Point mutations in a minibinder against a hemerythrin-like domain

The target is a hemerythrin-like domain-containing protein from Rubripirellula, possibly just one domain of it: MAVISTATAKTVNPAFLQEIKDSNPDLWTVAENLRRAYRADGEPTEVLRRLTRLLNDLRDALSLQFSLEESYGYIAVPEPHNEAFSDLAIKVAAEHGTLYLMISDLAEQAEELQYRGVQNDHLCRLIEQTRQFDRLWCEHERLEADMIDQSFDSINR

The starting design is a helical minibinder of 74 residues: SSLEMIRRLLESLSPESIYELIDQAEEAGEGQEERARRYNMSRKSVKKMYKIFRRIKKIVIELAKEIFEERRRR

In silico complex, binder last:
Amino acid sequence: MAVISTATAKTVNPAFLQEIKDSNPDLWTVAENLRRAYRADGEPTEVLRRLTRLLNDLRDALSLQFSLEESYGYIAVPEPHNEAFSDLAIKVAAEHGTLYLMISDLAEQAEELQYRGVQNDHLCRLIEQTRQFDRLWCEHERLEADMIDQSFDSINR
Amino acid sequence: SSLEMIRRLLESLSPESIYELIDQAEEAGEGQEERARRYNMSRKSVKKMYKIFRRIKKIVIELAKEIFEERRRR
């Protein structure tokens, strides 16, 4: 009888994950522009127009980034060498779906607000939710950077 | 550099493990349509994904060939 192996553990290929991040510089440019846009004071209609464009651009860039990272940055393995690291990699990779849904929802909200006409209360809420998304995404990126460093340390031993 | 780090990774692996990494890269290409649909990727983004994917795969294969050749000379 053939043994069927179902891999439930993950690890990280640190060189591939880092190369993928280096291969998408437009993502980091869009992120910086988005931060400037939601921090700036300005005429509400103009602020909303900039946010809508940048949220759509960020969603598209993250779609590419997350697809590449799941393809090459994260590796399914039958047996983890480090159970805690595997649990972390599974959790962090799973955050891609949540983050994608959040940015998609923000982009949709921004477009709807433009269509209906900007209202200051709704714009402020959009800005606050964008700031919250940015905080969660930055933490996600920090965790991936830490996993890259830990994986390199393991290889160099 | 990323290239140096990939080389060091591959140099630490058995031939079986190097082939496994290459196989996983090929299998990722088989799942690209599902990932594109999951993230609602535009056609332009899908083309860029394939270009980046091919470049990384080429790097890994060429480095593996170099490593196998060096091992054979020893």

The site is largely helical. At one end, the binder's first helix lies against target A15, F152 and I155. Its third helix runs past target F16, E19, S23, L64, L68 and Y72, and its second helix reaches the target stretch from S63 to S71, where binder Y39 also meets target Y100. All structures and binding effects here are computed and would need confirming at the bench. Each mutant is made from, and compared with, the best design so far, which I call the parent.

With F53Y, the predicted affinity for the target stays where it was. Binder F53, on the third helix, packs against target Y72, and tyrosine does the same. The ring presumably does the work and the hydroxyl adds little, so the parent keeps its phenylalanine.

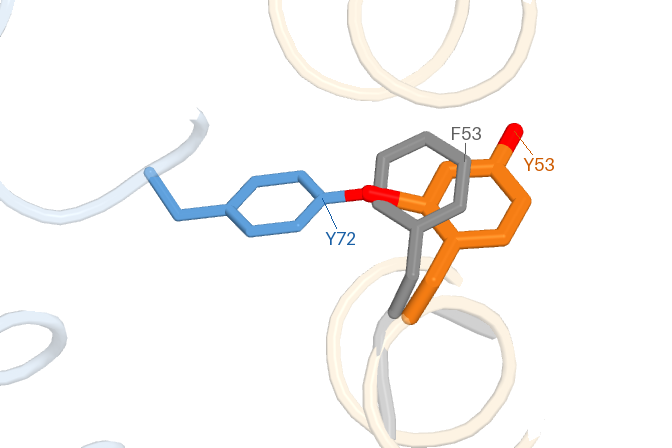
F53Y beside target Y72, with the old side chain in gray, the new one in orange and target residues in blue. Only one of the repeated predictions is pictured each time, with dashes for its possible hydrogen bonds; some don't hold up in repeat predictions, and the text doesn't count them.

What Q32H does to predicted binding is leave it about the same. The glutamine, on the binder's second helix, hydrogen bonds to target S71, whereas histidine finds no lasting partner. That bond seems to be worth little, and the parent is unchanged.

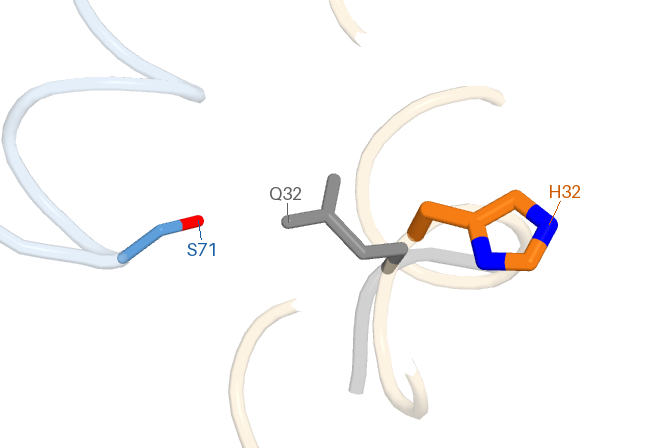
Q32H with target S71.

L9M improves predicted binding over the parent. Leucine on the binder's first helix rests on target I155, but methionine packs on target A15 and F16 instead. Nearby, binder M5 picks up target P14 and binder R8 picks up target F152. The longer, unbranched side chain probably fits this hydrophobic patch better and helps seat the helix. This mutant becomes the parent.

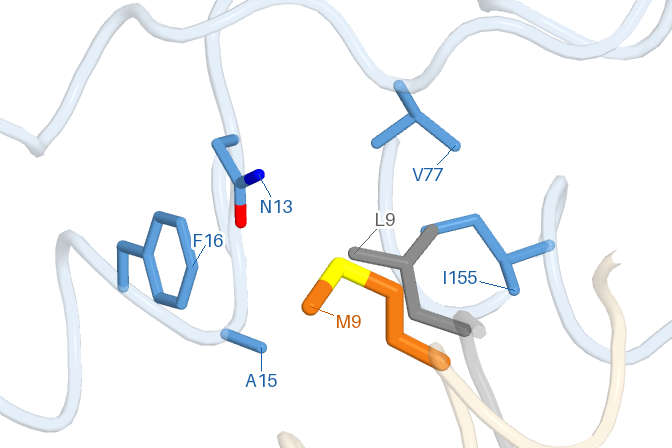
L9M among target N13, A15, F16, V77 and I155.

With R35H, the computed affinity holds level. Arginine on the binder's second helix packs along target S67 and S71 and hydrogen bonds to S71. Histidine gives up that bond and packs on target S67 and E70, apparently an even trade. The parent keeps R35.

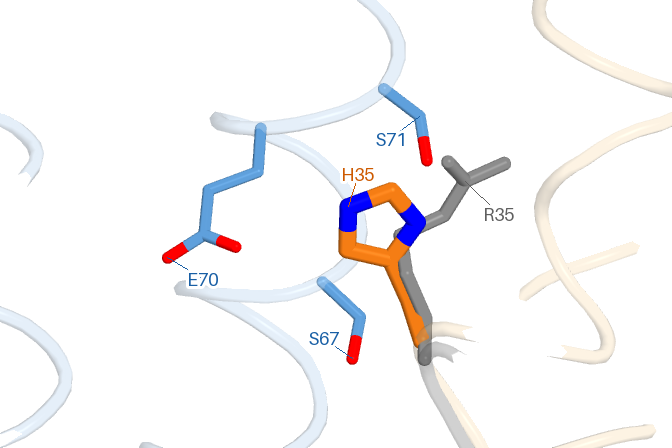
R35H with target S67, E70 and S71.

When S45N goes in, predicted binding stays put. Serine on the binder's third helix only grazes target D60 and L64, while asparagine hydrogen bonds to the backbone of target D60 and to target S63. Binder Y39, however, loses its backbone hydrogen bond with that same S63, so gain and loss may cancel. The mutation is not kept.

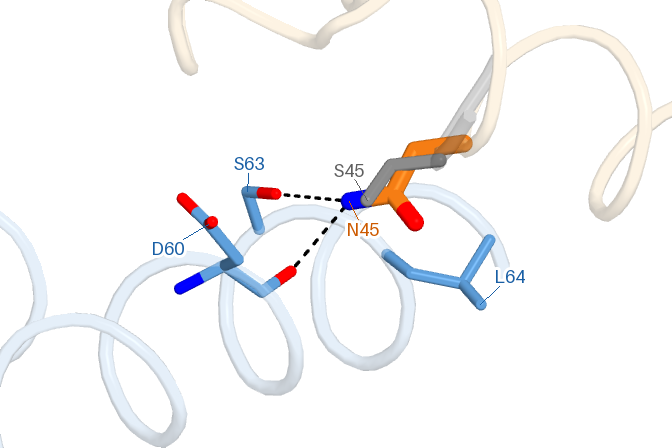
S45N with target D60, S63 and L64.

A28K makes predicted binding much worse than the parent's. The alanine, on the binder's second helix, just brushes target S71 and I75, and lysine makes no stable contact at all. So little is lost directly that I suspect a long, charged side chain cannot be accommodated where the surfaces come close. Alanine stays.

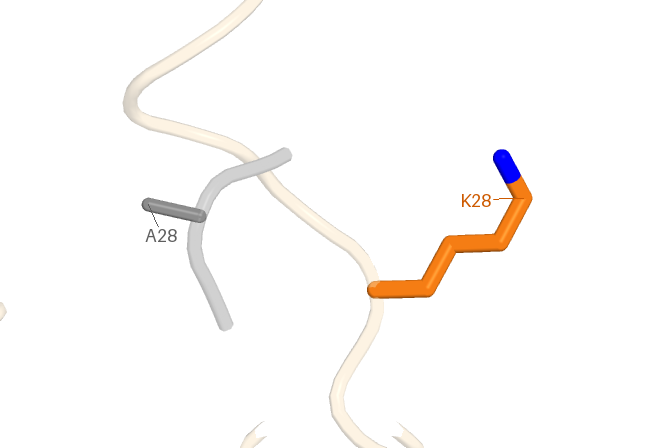
A28K, with the old binder laid onto the new pose and no target residue near enough to draw.

With R55K, the modelled affinity is essentially unchanged. Arginine on the binder's third helix forms a salt bridge with target E19 and a hydrogen bond to target S23. Lysine keeps only the salt bridge, which suggests that the charge matters more than the extra bond. The parent retains arginine.

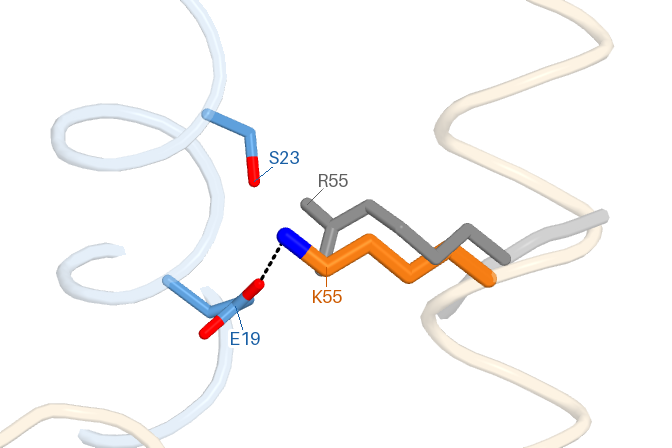
R55K with target E19 and S23.

What happens with R55F is that predicted binding drops sharply. Phenylalanine can make neither of arginine's polar interactions and hardly reaches target E19 or S23. The first helix suffers too, as binder M5 leaves target P14 and A15 and binder R8 leaves target F152. Given that lysine is tolerated, the missing positive charge is the likely cause, and the mutant is dropped.

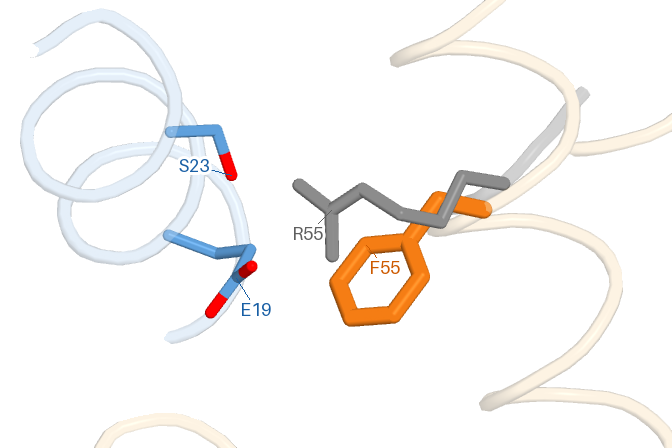
R55F with target E19 and S23.

I56L weakens predicted binding relative to the parent. Isoleucine on the binder's third helix packs on target E19 and Y72, but leucine holds only E19. Binder Q32 gains a hydrogen bond to target Y72, yet binder S2 and M5 lose packing around target P14, A15 and Q18. Since the two side chains are isomers, shape seems to be what counts, and isoleucine stays.

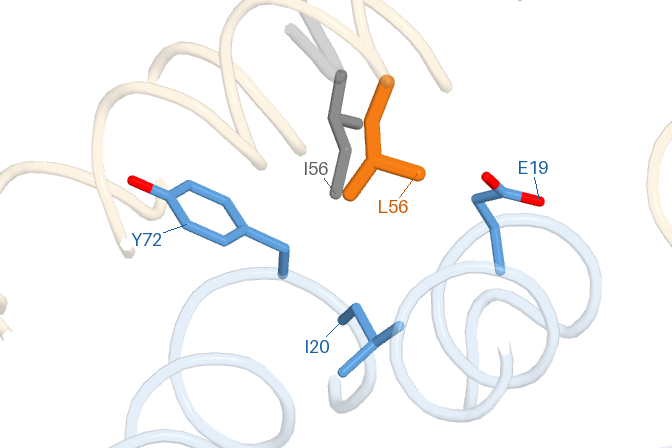
I56L with target E19, I20 and Y72.

With M5N, the predicted affinity falls. Methionine on the binder's first helix spans target P14, A15, Q18 and F152, whereas asparagine barely reaches A15 and F152. Binder S2, I6 and R8 each shed some packing as well. A short amide is probably a poor cover for this mostly nonpolar surface, so M5 remains.

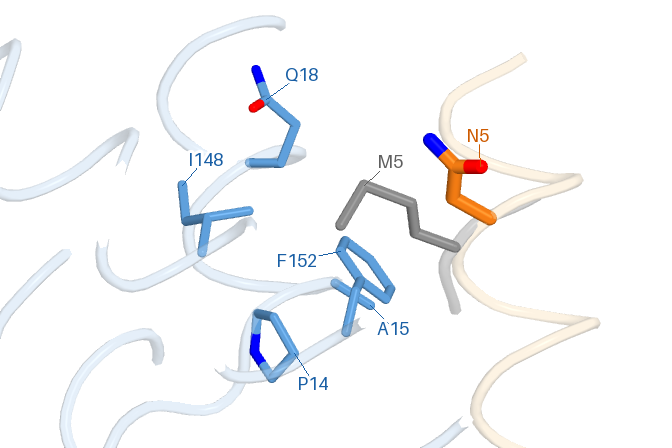
M5N among target P14, A15, Q18, I148 and F152.

When I6A is made, computed binding goes down a long way. Isoleucine on the binder's first helix packs on target A15, F16 and E19, and alanine is left skimming target A15 and F152. Binder M5 and R8 lose packing too, as if the bulk of I6 positions the whole helix. The parent stands.

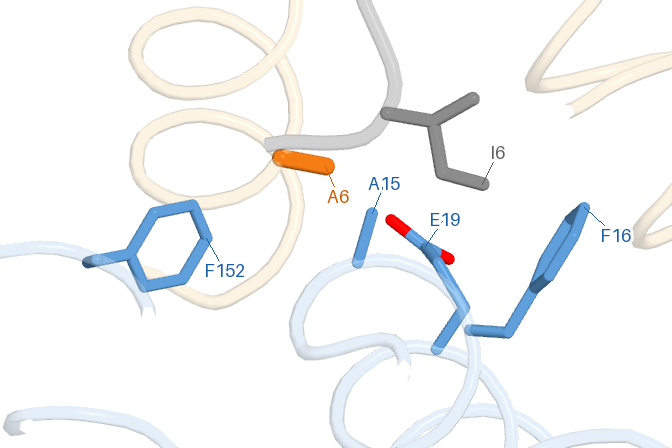
I6A with target A15, F16, E19 and F152.

S17A leaves predicted binding on a par with the parent's. Serine on the binder's second helix packs on the target loop at P78 and E79 and hydrogen bonds to E79. Alanine preserves the packing without the bond, so the hydroxyl looks dispensable. With nothing gained, serine stays.

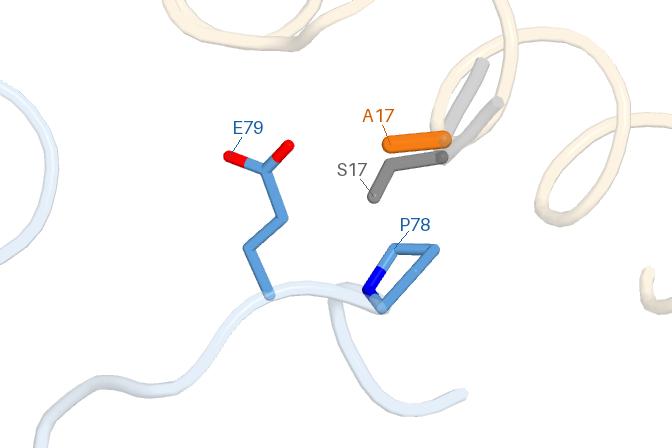
S17A with target P78 and E79.

With K48E, the expected affinity declines. Lysine on the binder's third helix makes a salt bridge with target D26 and packs on target L64. Glutamate loses the bridge, scarcely touches L64, and would be expected to repel the aspartate. New contacts appear along the binder's second helix, but binder I6 and M9 come off target F16 and binder M5 comes off target P14. The charge reversal is not carried forward.

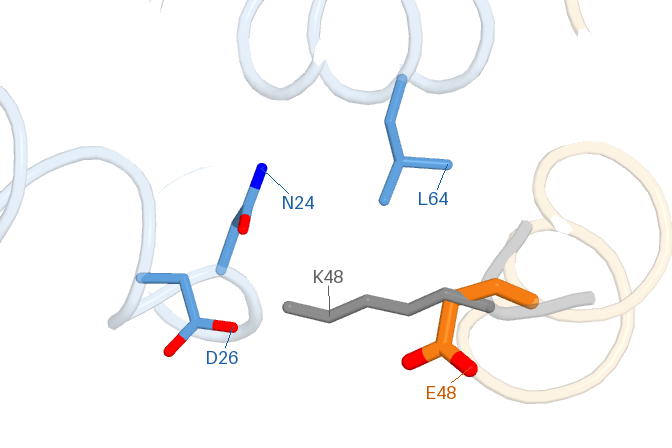
K48E with target N24, D26 and L64.

What L13N does to predicted binding is lower it greatly. Leucine, in the loop after the binder's first helix, packs on target P78 and E79, while asparagine lies only loosely near target I155. Binder M5 and M9 move toward target I148 and F152, and binder I6 and M9 lose target F16. I infer that the leucine anchors this end of the binder, which slips without it. The parent keeps L13.

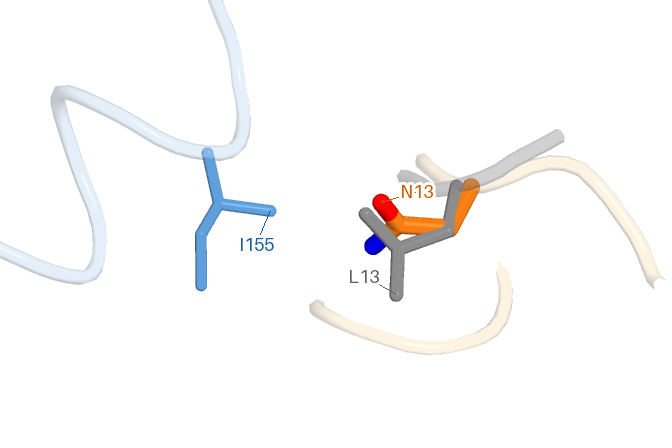
L13N near target I155, with the old binder laid onto the new pose.

R55P causes a large loss in predicted binding against the parent. Proline makes no steady contact, so the links to target E19 and S23 disappear. The first helix rearranges, with binder S2 leaving target Q18 and E19 and binder M9 meeting target F152. As with phenylalanine, the lost charge is a plausible cause, and proline may also distort the third helix. Arginine stays.

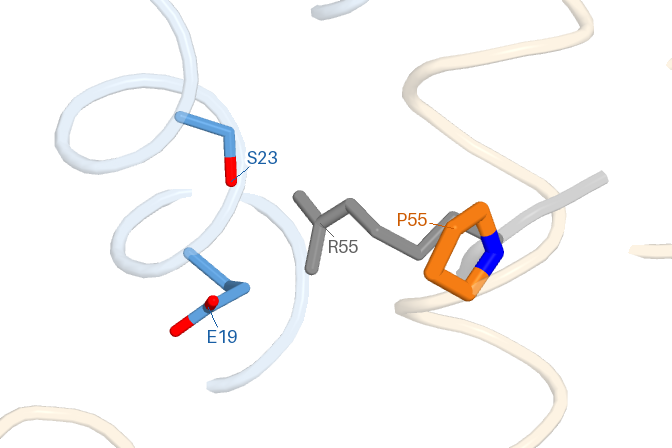
R55P with target E19 and S23.

With L3G, the predicted affinity hardly moves. Leucine near the start of the binder's first helix has only a glancing contact with target E19, and glycine hydrogen bonds to that residue through its backbone. Meanwhile binder S2 loses its contacts with target Q18, E19 and D22. This tip seems able to swap interactions at little cost, and the parent is unchanged.

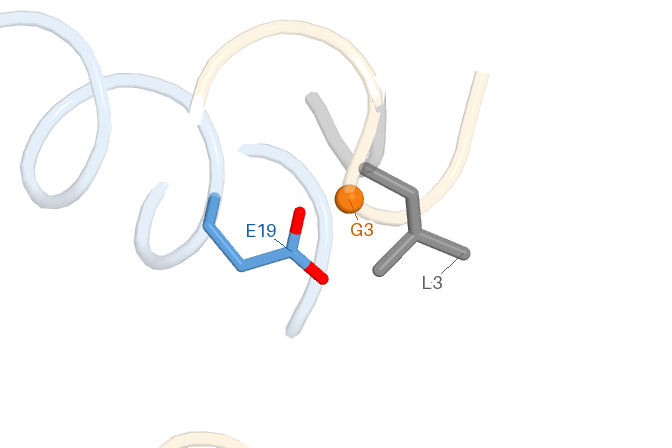
L3G with target E19.

When A28N is introduced, modelled binding goes down. Asparagine packs on target S71, which the binder's alanine only brushes, so the contacts alone do not account for the loss. Taken with the larger drop for lysine, it suggests that this spot disfavors bigger, polar side chains. Alanine is retained.

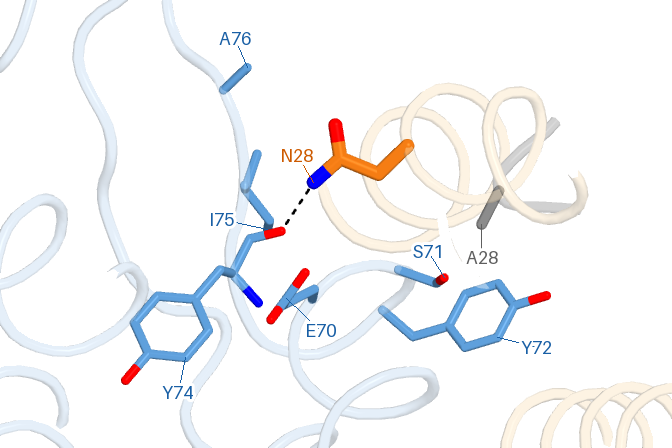
A28N among target E70, S71, Y72, Y74, I75 and A76.

I59F lowers predicted binding compared with the parent. Isoleucine on the binder's third helix is only marginally in touch with target E19, and phenylalanine has no consistent contact with the target. The interface offers no clear explanation, and the mutation is set aside.

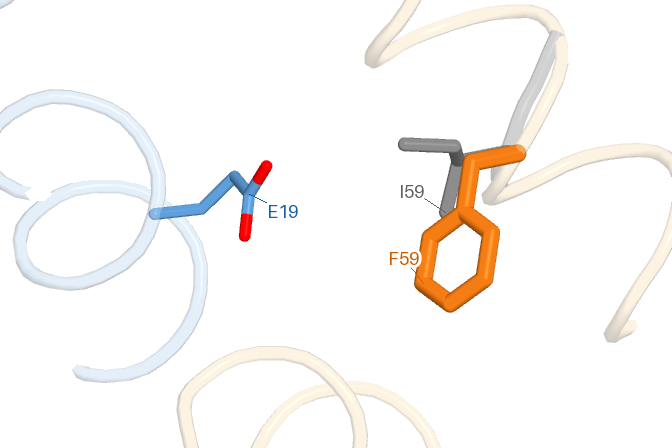
I59F with target E19.

With A25L, the predicted affinity rises substantially. Alanine on the binder's second helix already packs on target Y72, and leucine has the same partner, while binder M49 loses its packing on target L68. The contacts do not explain a gain this large, though leucine may well bury more of the aromatic ring. This mutant becomes the parent.

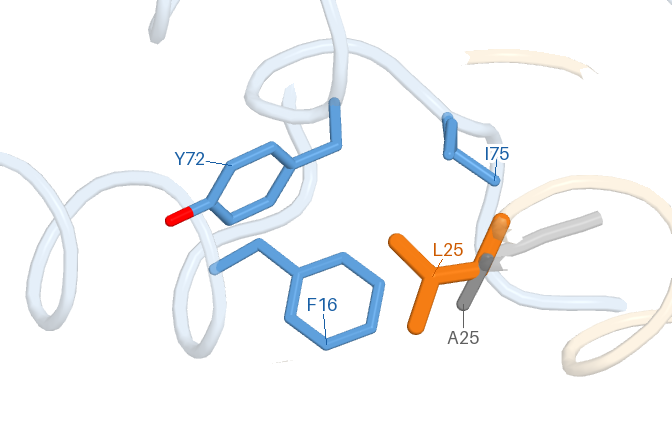
A25L with target F16, Y72 and I75.

The best design overall carries L9M and A25L. It is predicted to bind far better than the starting design, and its interface is modelled with confidence. Its sequence is: SSLEMIRRMLESLSPESIYELIDQLEEAGEGQEERARRYNMSRKSVKKMYKIFRRIKKIVIELAKEIFEERRRR

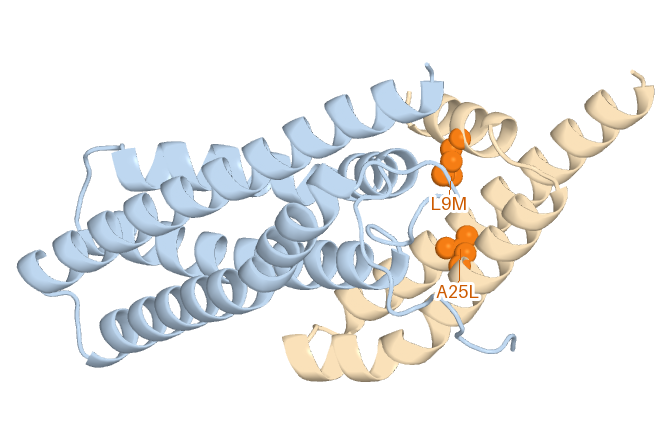
The final complex, with the target in pale blue, the binder in pale orange and the side chains that differ from the start as orange spheres.

For this target, the predictions favor well-fitted hydrophobic side chains over two neighboring patches. Around target P14, A15, F16 and F152, they favor methionine at binder positions 5 and 9 and isoleucine at 6. Against target Y72, they favor leucine at binder position 25 and isoleucine at 56, with either phenylalanine or tyrosine at 53. Binder L13 should stay hydrophobic against the target loop at P78. They also favor positive charge opposite the target's acids, with arginine or lysine at binder position 55 for target E19 and lysine at 48 for target D26. Binder R38 and Y39 hold the far end around target E70 and Y100, but neither was mutated, so their worth is untested.

The computed results argue against small or polar replacements at binder positions 5, 6 and 13, against an acid at 48, and against phenylalanine or proline at 55. They also disfavor leucine at 56, phenylalanine at 59 and larger polar residues at 28. Removing or adding side-chain hydrogen bonds at binder positions 17, 32, 35 and 45 makes little predicted difference, so nonpolar fit and the charge pairs with target E19 and D26 deserve attention first.